# A nanobody on a charged ribosomal protein: reading the uL29 interface

The target is uL29, a protein of the large ribosomal subunit, here from Puniceicoccales; the sequence may be one domain of it. The site poses a mixed chemical problem. Its helices carry acids (E5, E8, D20, E24) close to bases (K16, K17, R31, R52), with greasy residues such as V6, L42, L46 and L53 in between. A binder has to match charges of both signs and still cover the nonpolar spots.

Target sequence: MNAKEVAELSLAEIEKKIRDTRHELLELRLRKKTGQLEKSHLLKELRRDVARLETFATSKKKEAVASA

The binder is a nanobody, numbered sequentially along the chain shown. CDR1, CDR2 and CDR3 are its three binding loops.

Starting binder sequence: DVQLVESGGGLVQPGGSLRLSCAASGRSFSFRPMGWFRQAPGKAREFVVAITSSGRTNDAVSLEGRFTISRDNAKNTVYLQINSLRPEDTAVYYCASSTLGLDGDLSDSEYVLYWGQGTLVTVSS

The predicted pose of the binder on its target:
């Protein structure tokens, strides 16, 4: 799912995606620490993606407040 | 932990059609990119087609649109429809996926994190 498509999700859906993505980030960090992650660049990309998702969630919250 | 299991391979005639399935386990299937690769005997594994978590598709131009991917998020399953089969399509077909984040380009195998075991397709008269 790209950034434009994430922007179209509800806040609840974005928050679920963040939770699931953070869980995967933890799993990959553990694999890296034990030498079981061959493609460590994916861990860096995933960290960047979590930060982007959190920014979308913050923007959704601000939009909801502004419209009220 | 993501696991991918392909099925539906077999022997087909040239000009025929075949539908492959990939059953995915693990969390958050609906948020994952999915794709198909193939490896013919004596050749490198090559990209066939991918679908984003939102349903947008990207296919290898050399395959002339004969390969169509679809997904069923309710069943955690990805499909590959292969039409106008040619002997050159004989290969082991692999289901592929990656991380949950924002969708990467699965046409690059360096972005693939999870592979299935493969299913053999043989095109012969």
């Amino acid at each position: 799912m790209n950034a434009k498509e994430v922007a179209e999700l509800s806040l609840a859906e974005i928050e679920k995606k963040i939770r699931d993505t953070r869980h995967e980030l933890l799993e990959l960090r553990l694999r890296k620490k034990t030498g079981q992650l061959e493609k460590s660049h994916l861990l860096k990309e995933l960290r960047r993606d979590v930060a982007r998702l959190e920014t979308f969630a913050t923007s959704k919250k601000k939009e909801a407040v502004a419209s009220a | 932990d993501v696991q991918l299991v392909e099925s539906g391979g077999g022997l087909v005639q040239p000009g025929g059609s075949l539908r492959l399935s990939c059953a995915a386990s693990g969390r958050s299937f609906s948020f994952r990119p999915m794709g198909w690769f193939r490896q013919a005997p004596g050749k490198a594994r090559e990209f066939v087609v991918a679908i984003t978590s939102s349903g947008r598709t990207n296919d290898a131009v050399s395959l002339e649109g004969r390969f169509t991917i679809s997904r069923d998020n309710a069943k955690n399953t990805v499909y590959l429809q292969i039409n106008s089969l040619r002997p050159e399509d004989t290969a082991v077909y692999y289901c592929a996926s990656s991380t949950l984040g924002l969708d990467g380009d699965l046409s690059d195998s360096e972005y693939v994190l999870y592979w299935g075991q493969g299913t053999l397709v043989t095109v012969s008269s």

Every structure here is a computed model, and each change in binding is likewise a computed prediction that no experiment has checked. Each variant is compared with the parent, the best design so far.

## CDR2 and the CDR3 loop, near M1, E5 and L42

**Does S53N + S54D + E110R + Y111I strengthen the binding of the binder to the target?**

Prediction: No, binding gets much weaker, and the parent stays. In the parent, S54 hydrogen-bonds to target E5, the backbone of E110 bonds to H41, and Y111 lies against L42. The variant has no reliably modelled placement, so its new contacts can't be read. S54D would set an acid near acidic E5, a plausible source of repulsion, but the four swaps can't be separated.

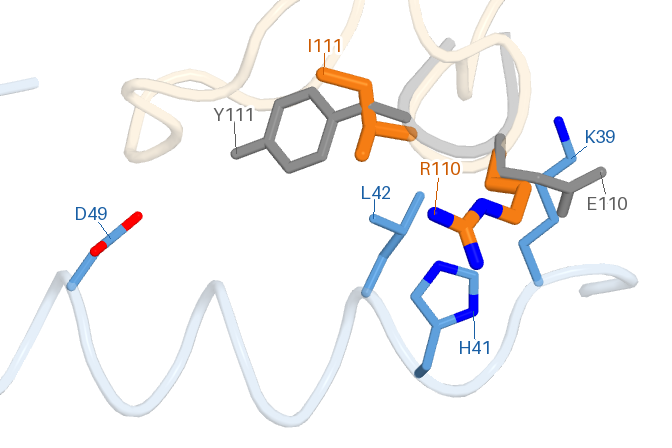
Close-up of E110R and Y111I, with the old side chains gray, the new ones orange, and target residues K39, H41, L42 and D49 blue. Each close-up shows one of several predicted models, with close polar atoms joined by dashes; the text counts only contacts that most of the models share.

**Gain, loss or no change from E110G?**

Prediction: Loss. The parent is kept. E110 reaches H41 through its backbone; G110 only grazes E38 and K39. L113 gains a backbone hydrogen bond to R31, but D1 loses its salt bridge with R31, S54 its hydrogen bond to E5, and T99 its contact with L46. Glycine is unusually flexible, so a looser loop may be part of the reason.

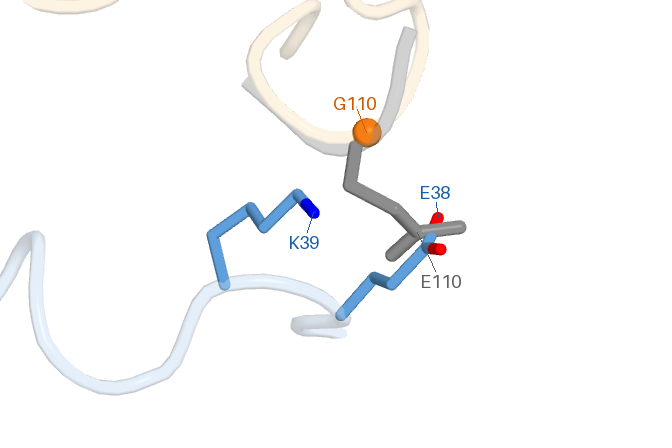
Close-up of E110G, with the old binder laid onto the new pose and target residues E38 and K39 drawn.

**Is R27S + S53N + G101S + L102Y likely to strengthen binding?**

Prediction: No, it probably weakens it by a wide margin, so the parent carries on. There, R27 rests against H23, the backbone of G101 bonds to K17, and L102 sits among V6, D49, R52 and L53. The variant's own contacts are too uncertain to read. Replacing nonpolar L102 with a larger side chain bearing a hydroxyl may hurt, but nothing here isolates it.

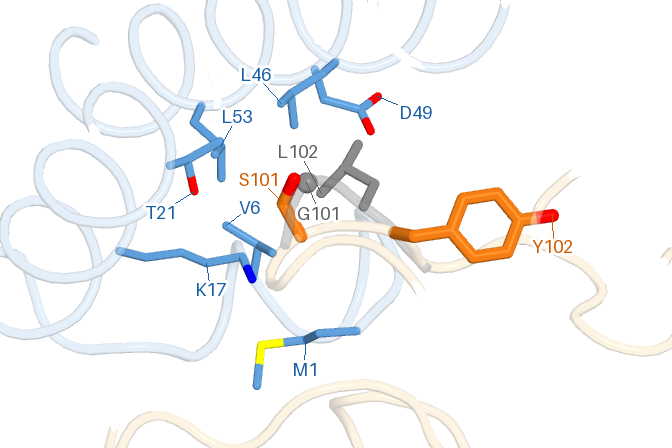
Close-up of L102Y and G101S, with the variant laid onto the earlier design's pose and target residues including M1, V6, K17, D49 and L53 drawn.

**Is T52N, in CDR2, a gain-of-affinity substitution?**

Prediction: No, it reduces affinity. The design does not change. T52 has only glancing contact with M1 and E5, and the position of N52 is not modelled with confidence. Those contacts are too thin to explain the loss.

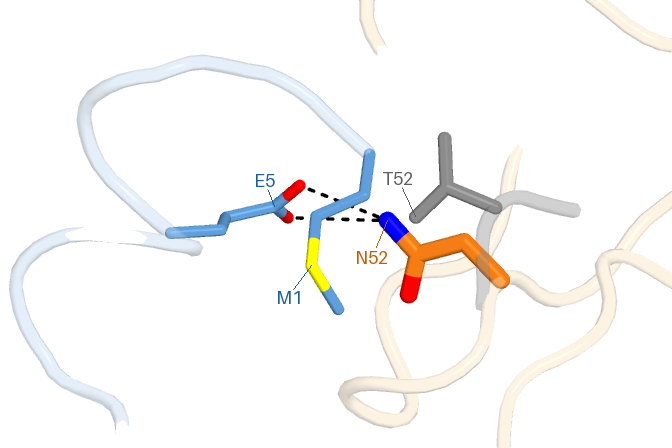
Close-up of T52N, with target residues M1 and E5 drawn.

**If G101Q were made, would binding to the target suffer?**

Prediction: Yes, binding would suffer, and the parent keeps its glycine. The backbone hydrogen bond from residue 101 to K17 disappears, while Q101 only brushes M1, E45 and D49. Nearby, L100 loses its contact with E24 and D103 its backbone pairing with M1, and D1 ends up near like-charged E27. Glycine has no side chain to accommodate, so the bulk of glutamine may be what disturbs this stretch.

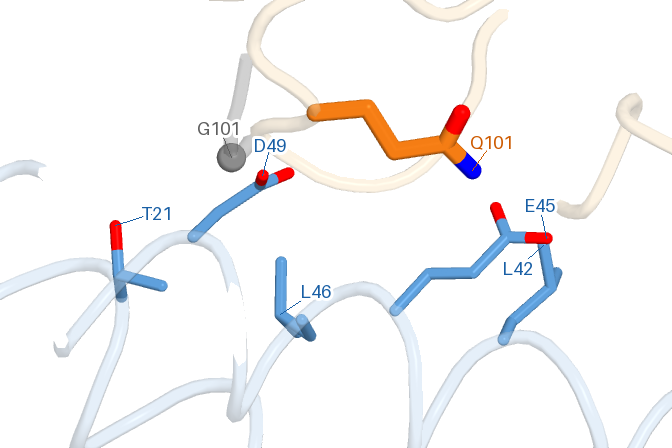
Close-up of G101Q, with target residues T21, L42, E45, L46 and D49 drawn.

## CDR1 and the two ends of CDR3

**Does the R27H + R32H + T99Y + V112D variant show enhanced affinity over the parent?**

Prediction: No, strongly diminished, and none of the four swaps is kept. The parent has R27 against H23, R32 in a salt bridge with E24, T99 against L46, and a backbone hydrogen bond from V112 to K39. The variant's interface is not modelled reliably. Histidine is mostly uncharged at neutral pH, so R32H may weaken the pairing with E24, though the blame can't be assigned.

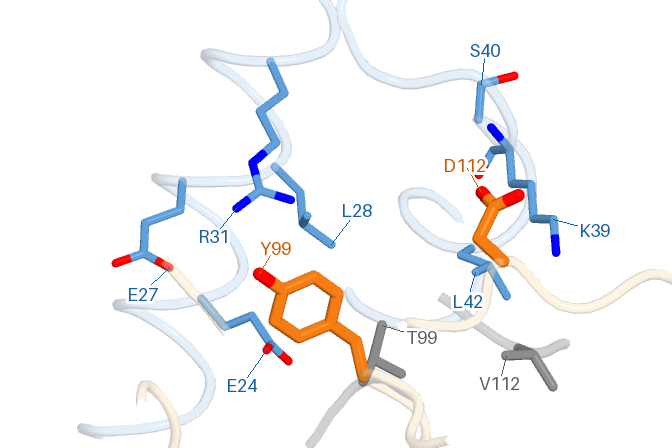
Close-up of T99Y and V112D, with the variant laid onto the earlier design's pose and target residues including E24, R31, K39 and L42 drawn.

**Does Y114K, late in CDR3, strengthen the binding of the binder to the target?**

Prediction: Yes, it strengthens binding, and K114 joins the parent. The contacts don't explain why. Y114 hydrogen-bonds to E24, whereas K114 holds no lasting contact with the target, and T99 also loses its contact with L46.

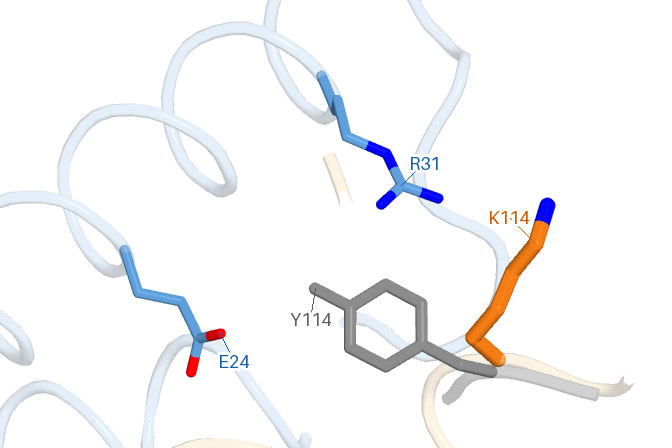
Close-up of Y114K, with target residues E24 and R31 drawn.

**Gain, loss or no change from G104D?**

Prediction: A large loss. The parent keeps G104. This glycine has no lasting contact with the target, and D104 merely skims M1, so the contacts leave the size of the drop unexplained. A change in the loop's own shape is possible, since glycine is so flexible.

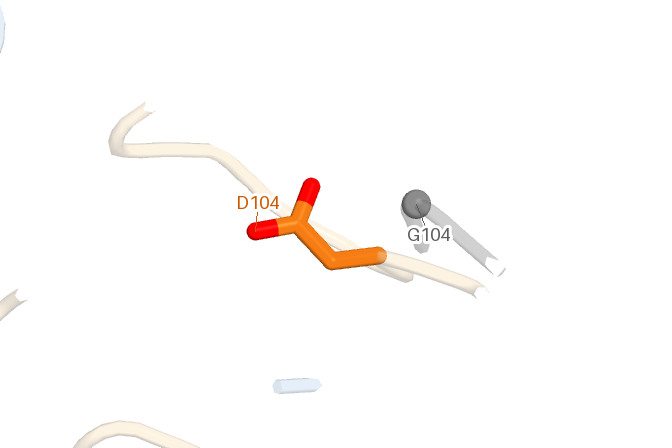
Close-up of G104D, where no target residue is close enough to be drawn.

## L102 in CDR3, and the M1 edge

**Is L102H likely to strengthen binding?**

Prediction: No, it probably weakens it severely, so leucine stays. L102 touches V6, D49, R52 and L53 and makes a backbone hydrogen bond to D49. H102 instead lies against E45 and hydrogen-bonds to D49. F31 moves from K16 to L53, S54 touches E5, and D103 bonds to the backbone of M1, but L100 loses its backbone bond to K17 and its contact with T21. The likely cost is a polar ring replacing a nonpolar side chain beside V6 and L53.

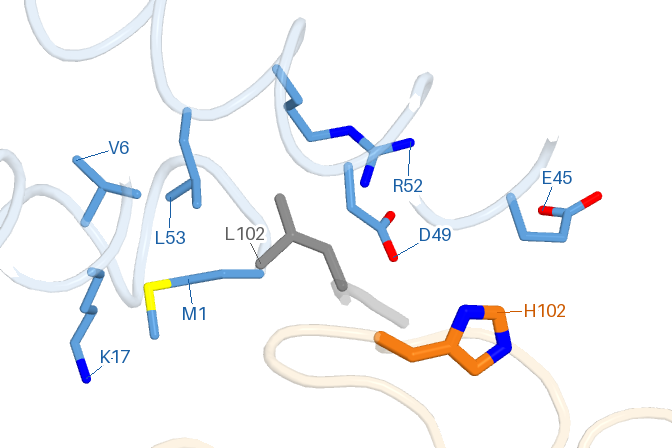
Close-up of L102H, with target residues including V6, E45, D49, R52 and L53 drawn.

**Is P33D, in CDR1, a gain-of-affinity substitution?**

Prediction: Yes, affinity improves, and D33 is carried forward. P33 has little more than a passing contact with M1; D33 hydrogen-bonds to the backbone of M1. L113 gives up its contact with L42. The new polar contact, which proline's side chain cannot make, probably outweighs that loss.

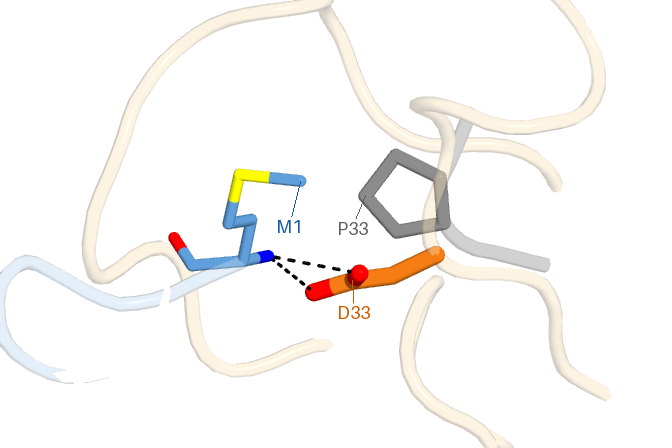
Close-up of P33D, with target residue M1 drawn.

**If V112Y were made, would binding to the target suffer?**

Prediction: No, it would hold steady, and without a gain the parent keeps V112. Both residues make the same backbone hydrogen bond to K39, and L113 gains contact with L28. Because the shared bond comes from the backbone, the change of side chain may matter little.

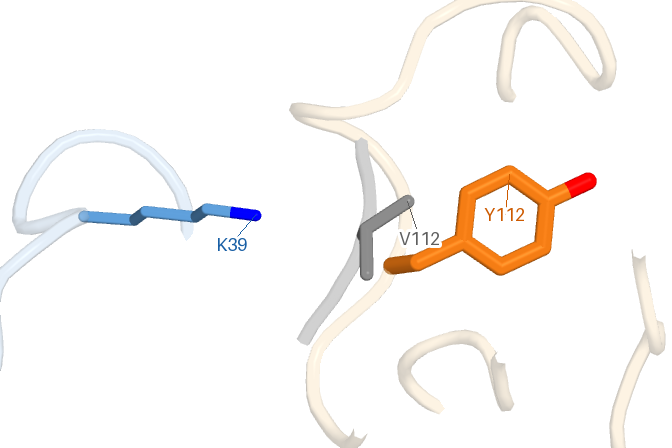
Close-up of V112Y, with target residue K39 drawn.

**Does the D33I + S54K + R56N + L100Y variant show enhanced affinity over the parent?**

Prediction: No, diminished, and all four positions stay as they were. I33 touches M1 but loses D33's hydrogen bond to its backbone. N56 hydrogen-bonds to E5 where R56 forms a salt bridge. K54 still meets E5, now with a backbone hydrogen bond, and Y100 keeps every contact of L100. S28 gains a bond to K16 and F31 gains contacts with M1, while D103 loses its backbone bond to M1 and its contact with N2. Losing the charge at R56 is a plausible cost, but the swaps came together.

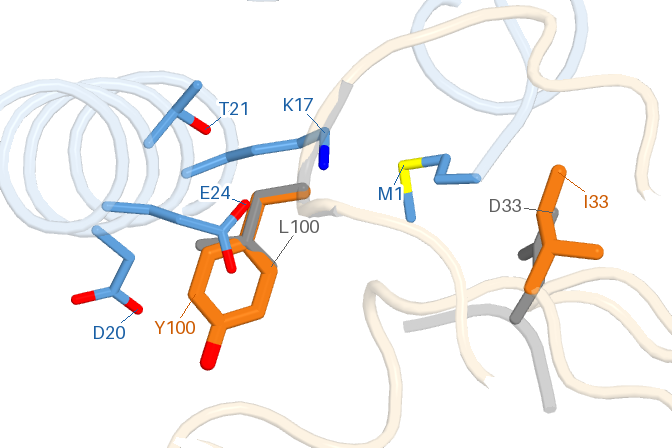
Close-up of L100Y and D33I, with target residues M1, K17, D20, T21 and E24 drawn.

## F31, L100 and L102, facing the helices

**Does F31K strengthen the binding of the binder to the target?**

Prediction: No, binding gets much weaker, and F31 remains. The phenylalanine lies against K16 and K17. K31 has no dependable modelled position, but a third positive charge beside those two lysines would probably be repelled.

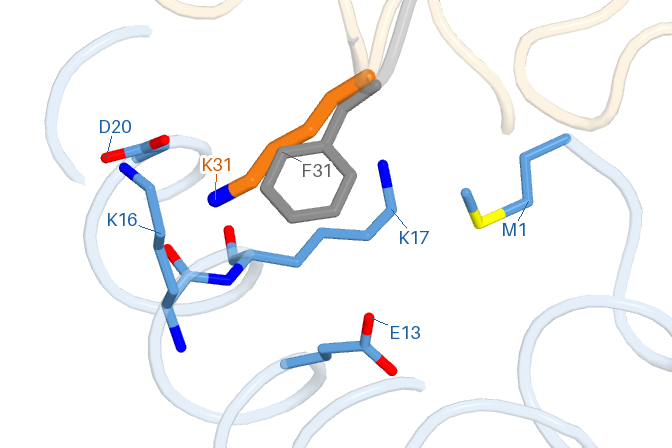
Close-up of F31K, with the variant laid onto the earlier design's pose and target residues M1, E13, K16, K17 and D20 drawn.

**Gain, loss or no change from L100F?**

Prediction: A large loss, so the parent keeps L100. The leucine touches D20, T21 and E24, and its backbone bonds to K17 and E24. F100's contacts are not modelled with confidence. Ring size alone is an unsafe explanation, because Y100 kept all of these contacts in the earlier four-swap variant.

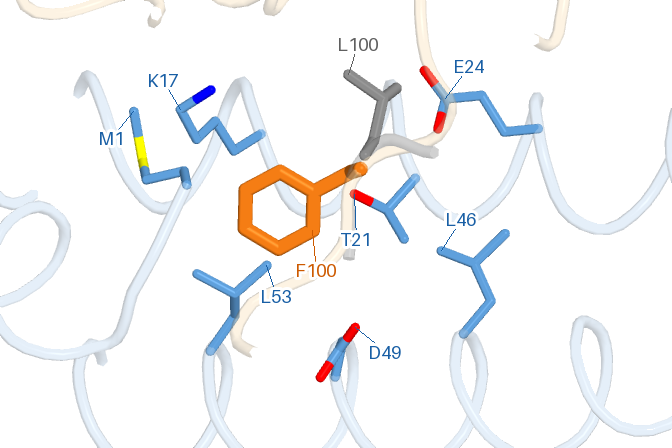
Close-up of L100F, with target residues including K17, T21, E24, L46 and L53 drawn.

**Is F31Q likely to strengthen binding?**

Prediction: No, probably neutral, and the parent keeps phenylalanine. Q31 trades the contacts with K16 and K17 for a hydrogen bond to D20, but S28 loses its own bond and contact there. L113 gains contact with L42. Glutamine adds no charge beside the lysines, which may be why it is tolerated better than lysine.

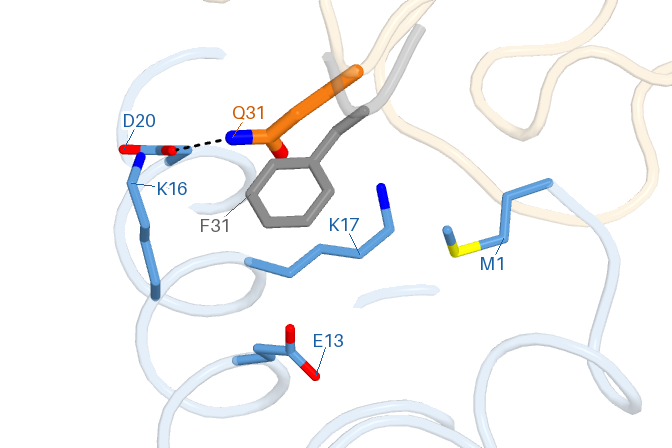
Close-up of F31Q, with target residues M1, E13, K16, K17 and D20 drawn.

**Is L102Q a gain-of-affinity substitution?**

Prediction: No, it sharply reduces affinity, and L102 stays. The model gives Q102 no trustworthy placement. As with histidine, a polar side chain probably suits the neighborhood of V6 and L53 poorly.

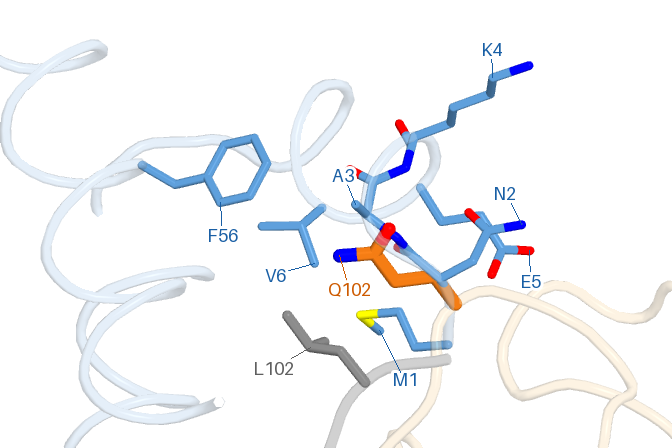
Close-up of L102Q, with the variant laid onto the earlier design's pose and target residues including M1, A3, E5, V6 and F56 drawn.

## The acidic patch at E5 and E8, and D103

**If S54R + E110G + V112Y + K114Y were made, would binding to the target suffer?**

Prediction: No, binding would actually improve, and all four swaps enter the parent. R54 forms a salt bridge with E8 and touches M1, E5 and L9. Y114 hydrogen-bonds to E24, where K114 sat near like-charged R31. G110 only grazes K39, H41 and L42, giving up E110's backbone bond to H41, and Y112 keeps the backbone bond to K39. R27 gains a hydrogen bond to H23, T52 touches E5, and L113 meets L28. A positive side chain near E5 and E8 is a reasonable source of the gain, but no variant isolates it.

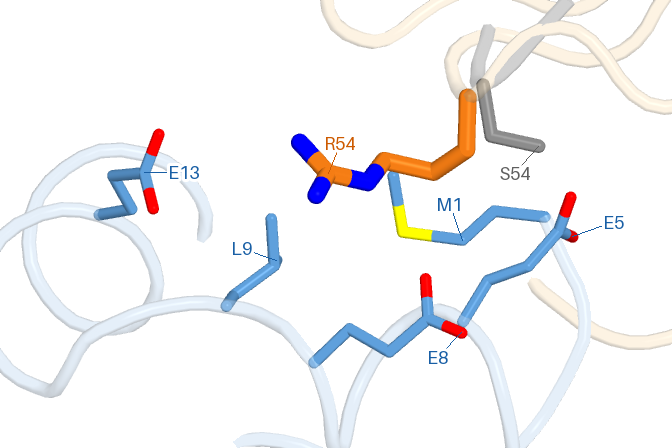
Close-up of S54R, with target residues M1, E5, E8, L9 and E13 drawn.

**Does the D103S variant show enhanced affinity over the parent?**

Prediction: No, diminished, so D103 stays. D103 forms a salt bridge with R52 and hydrogen-bonds to the backbone of A3. S103 keeps the backbone pairing with M1 and adds a side-chain bond to M1's backbone, but loses both of those contacts. F31 gains contact with M1, T52 loses its bond and contact with E5, and R54 loses its salt bridge with E8. Serine has no charge to offer R52, which probably contributes.

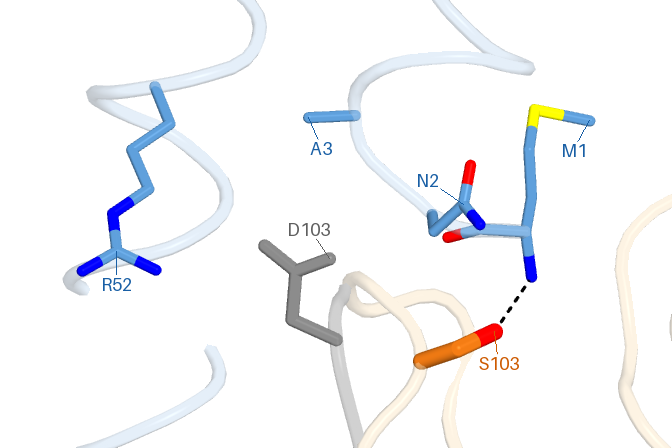
Close-up of D103S, with target residues M1, N2, A3 and R52 drawn.

## The best design

The best design is the parent that D103S was tested against. It differs from the start by P33D, S54R, E110G and V112Y; position 114 is tyrosine again. Its predicted improvement over the start is large, and its interface is modelled with confidence.

Final binder sequence: DVQLVESGGGLVQPGGSLRLSCAASGRSFSFRDMGWFRQAPGKAREFVVAITSRGRTNDAVSLEGRFTISRDNAKNTVYLQINSLRPEDTAVYYCASSTLGLDGDLSDSGYYLYWGQGTLVTVSS

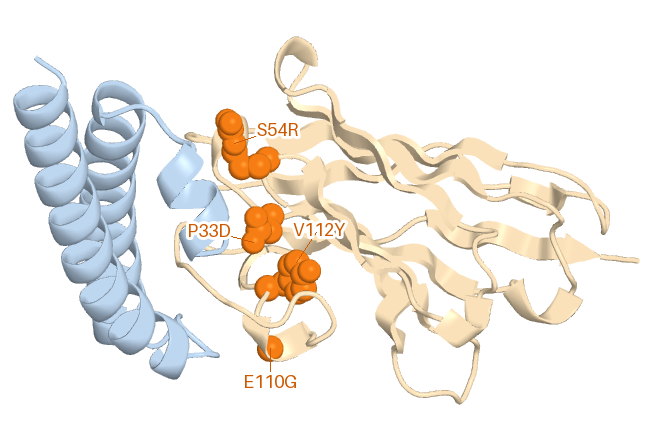
The whole final complex, with the target pale blue, the binder pale orange, and the side chains that differ from the start shown as orange spheres.

## What this target wants from a binder

The predictions most clearly favor a nonpolar side chain at 102, beside V6 and L53. Histidine and glutamine each bring a large predicted loss there, and tyrosine appears only in a losing combination. Leucine is also favored at 100, where phenylalanine does badly for reasons the contacts leave open.

Around M1, they favor an acid at 33 that can hydrogen-bond to the target's backbone. They also favor D103, which pairs with R52. Near E5 and E8, the best design carries arginine at 54 and 56. That fits the acidic surface, but neither arginine has been isolated, and lysine at 54 appears only in a losing combination. R32 opposite E24 makes similar sense, with the same doubt.

Beside K16 and K17, position 31 accepts phenylalanine or glutamine, and the predictions warn against adding a positive charge. G101 and G104 are best left as glycine, and T52 is better than asparagine.

The end of CDR3 is harder to read. At 112, valine and tyrosine look equivalent when swapped alone. At 110, glycine loses alone in the starting design yet belongs to the best one. At 114, lysine helps in one parent, while tyrosine returns as part of a later gain. These positions seem to depend on their surroundings, so they are worth retesting whenever the rest of the interface changes.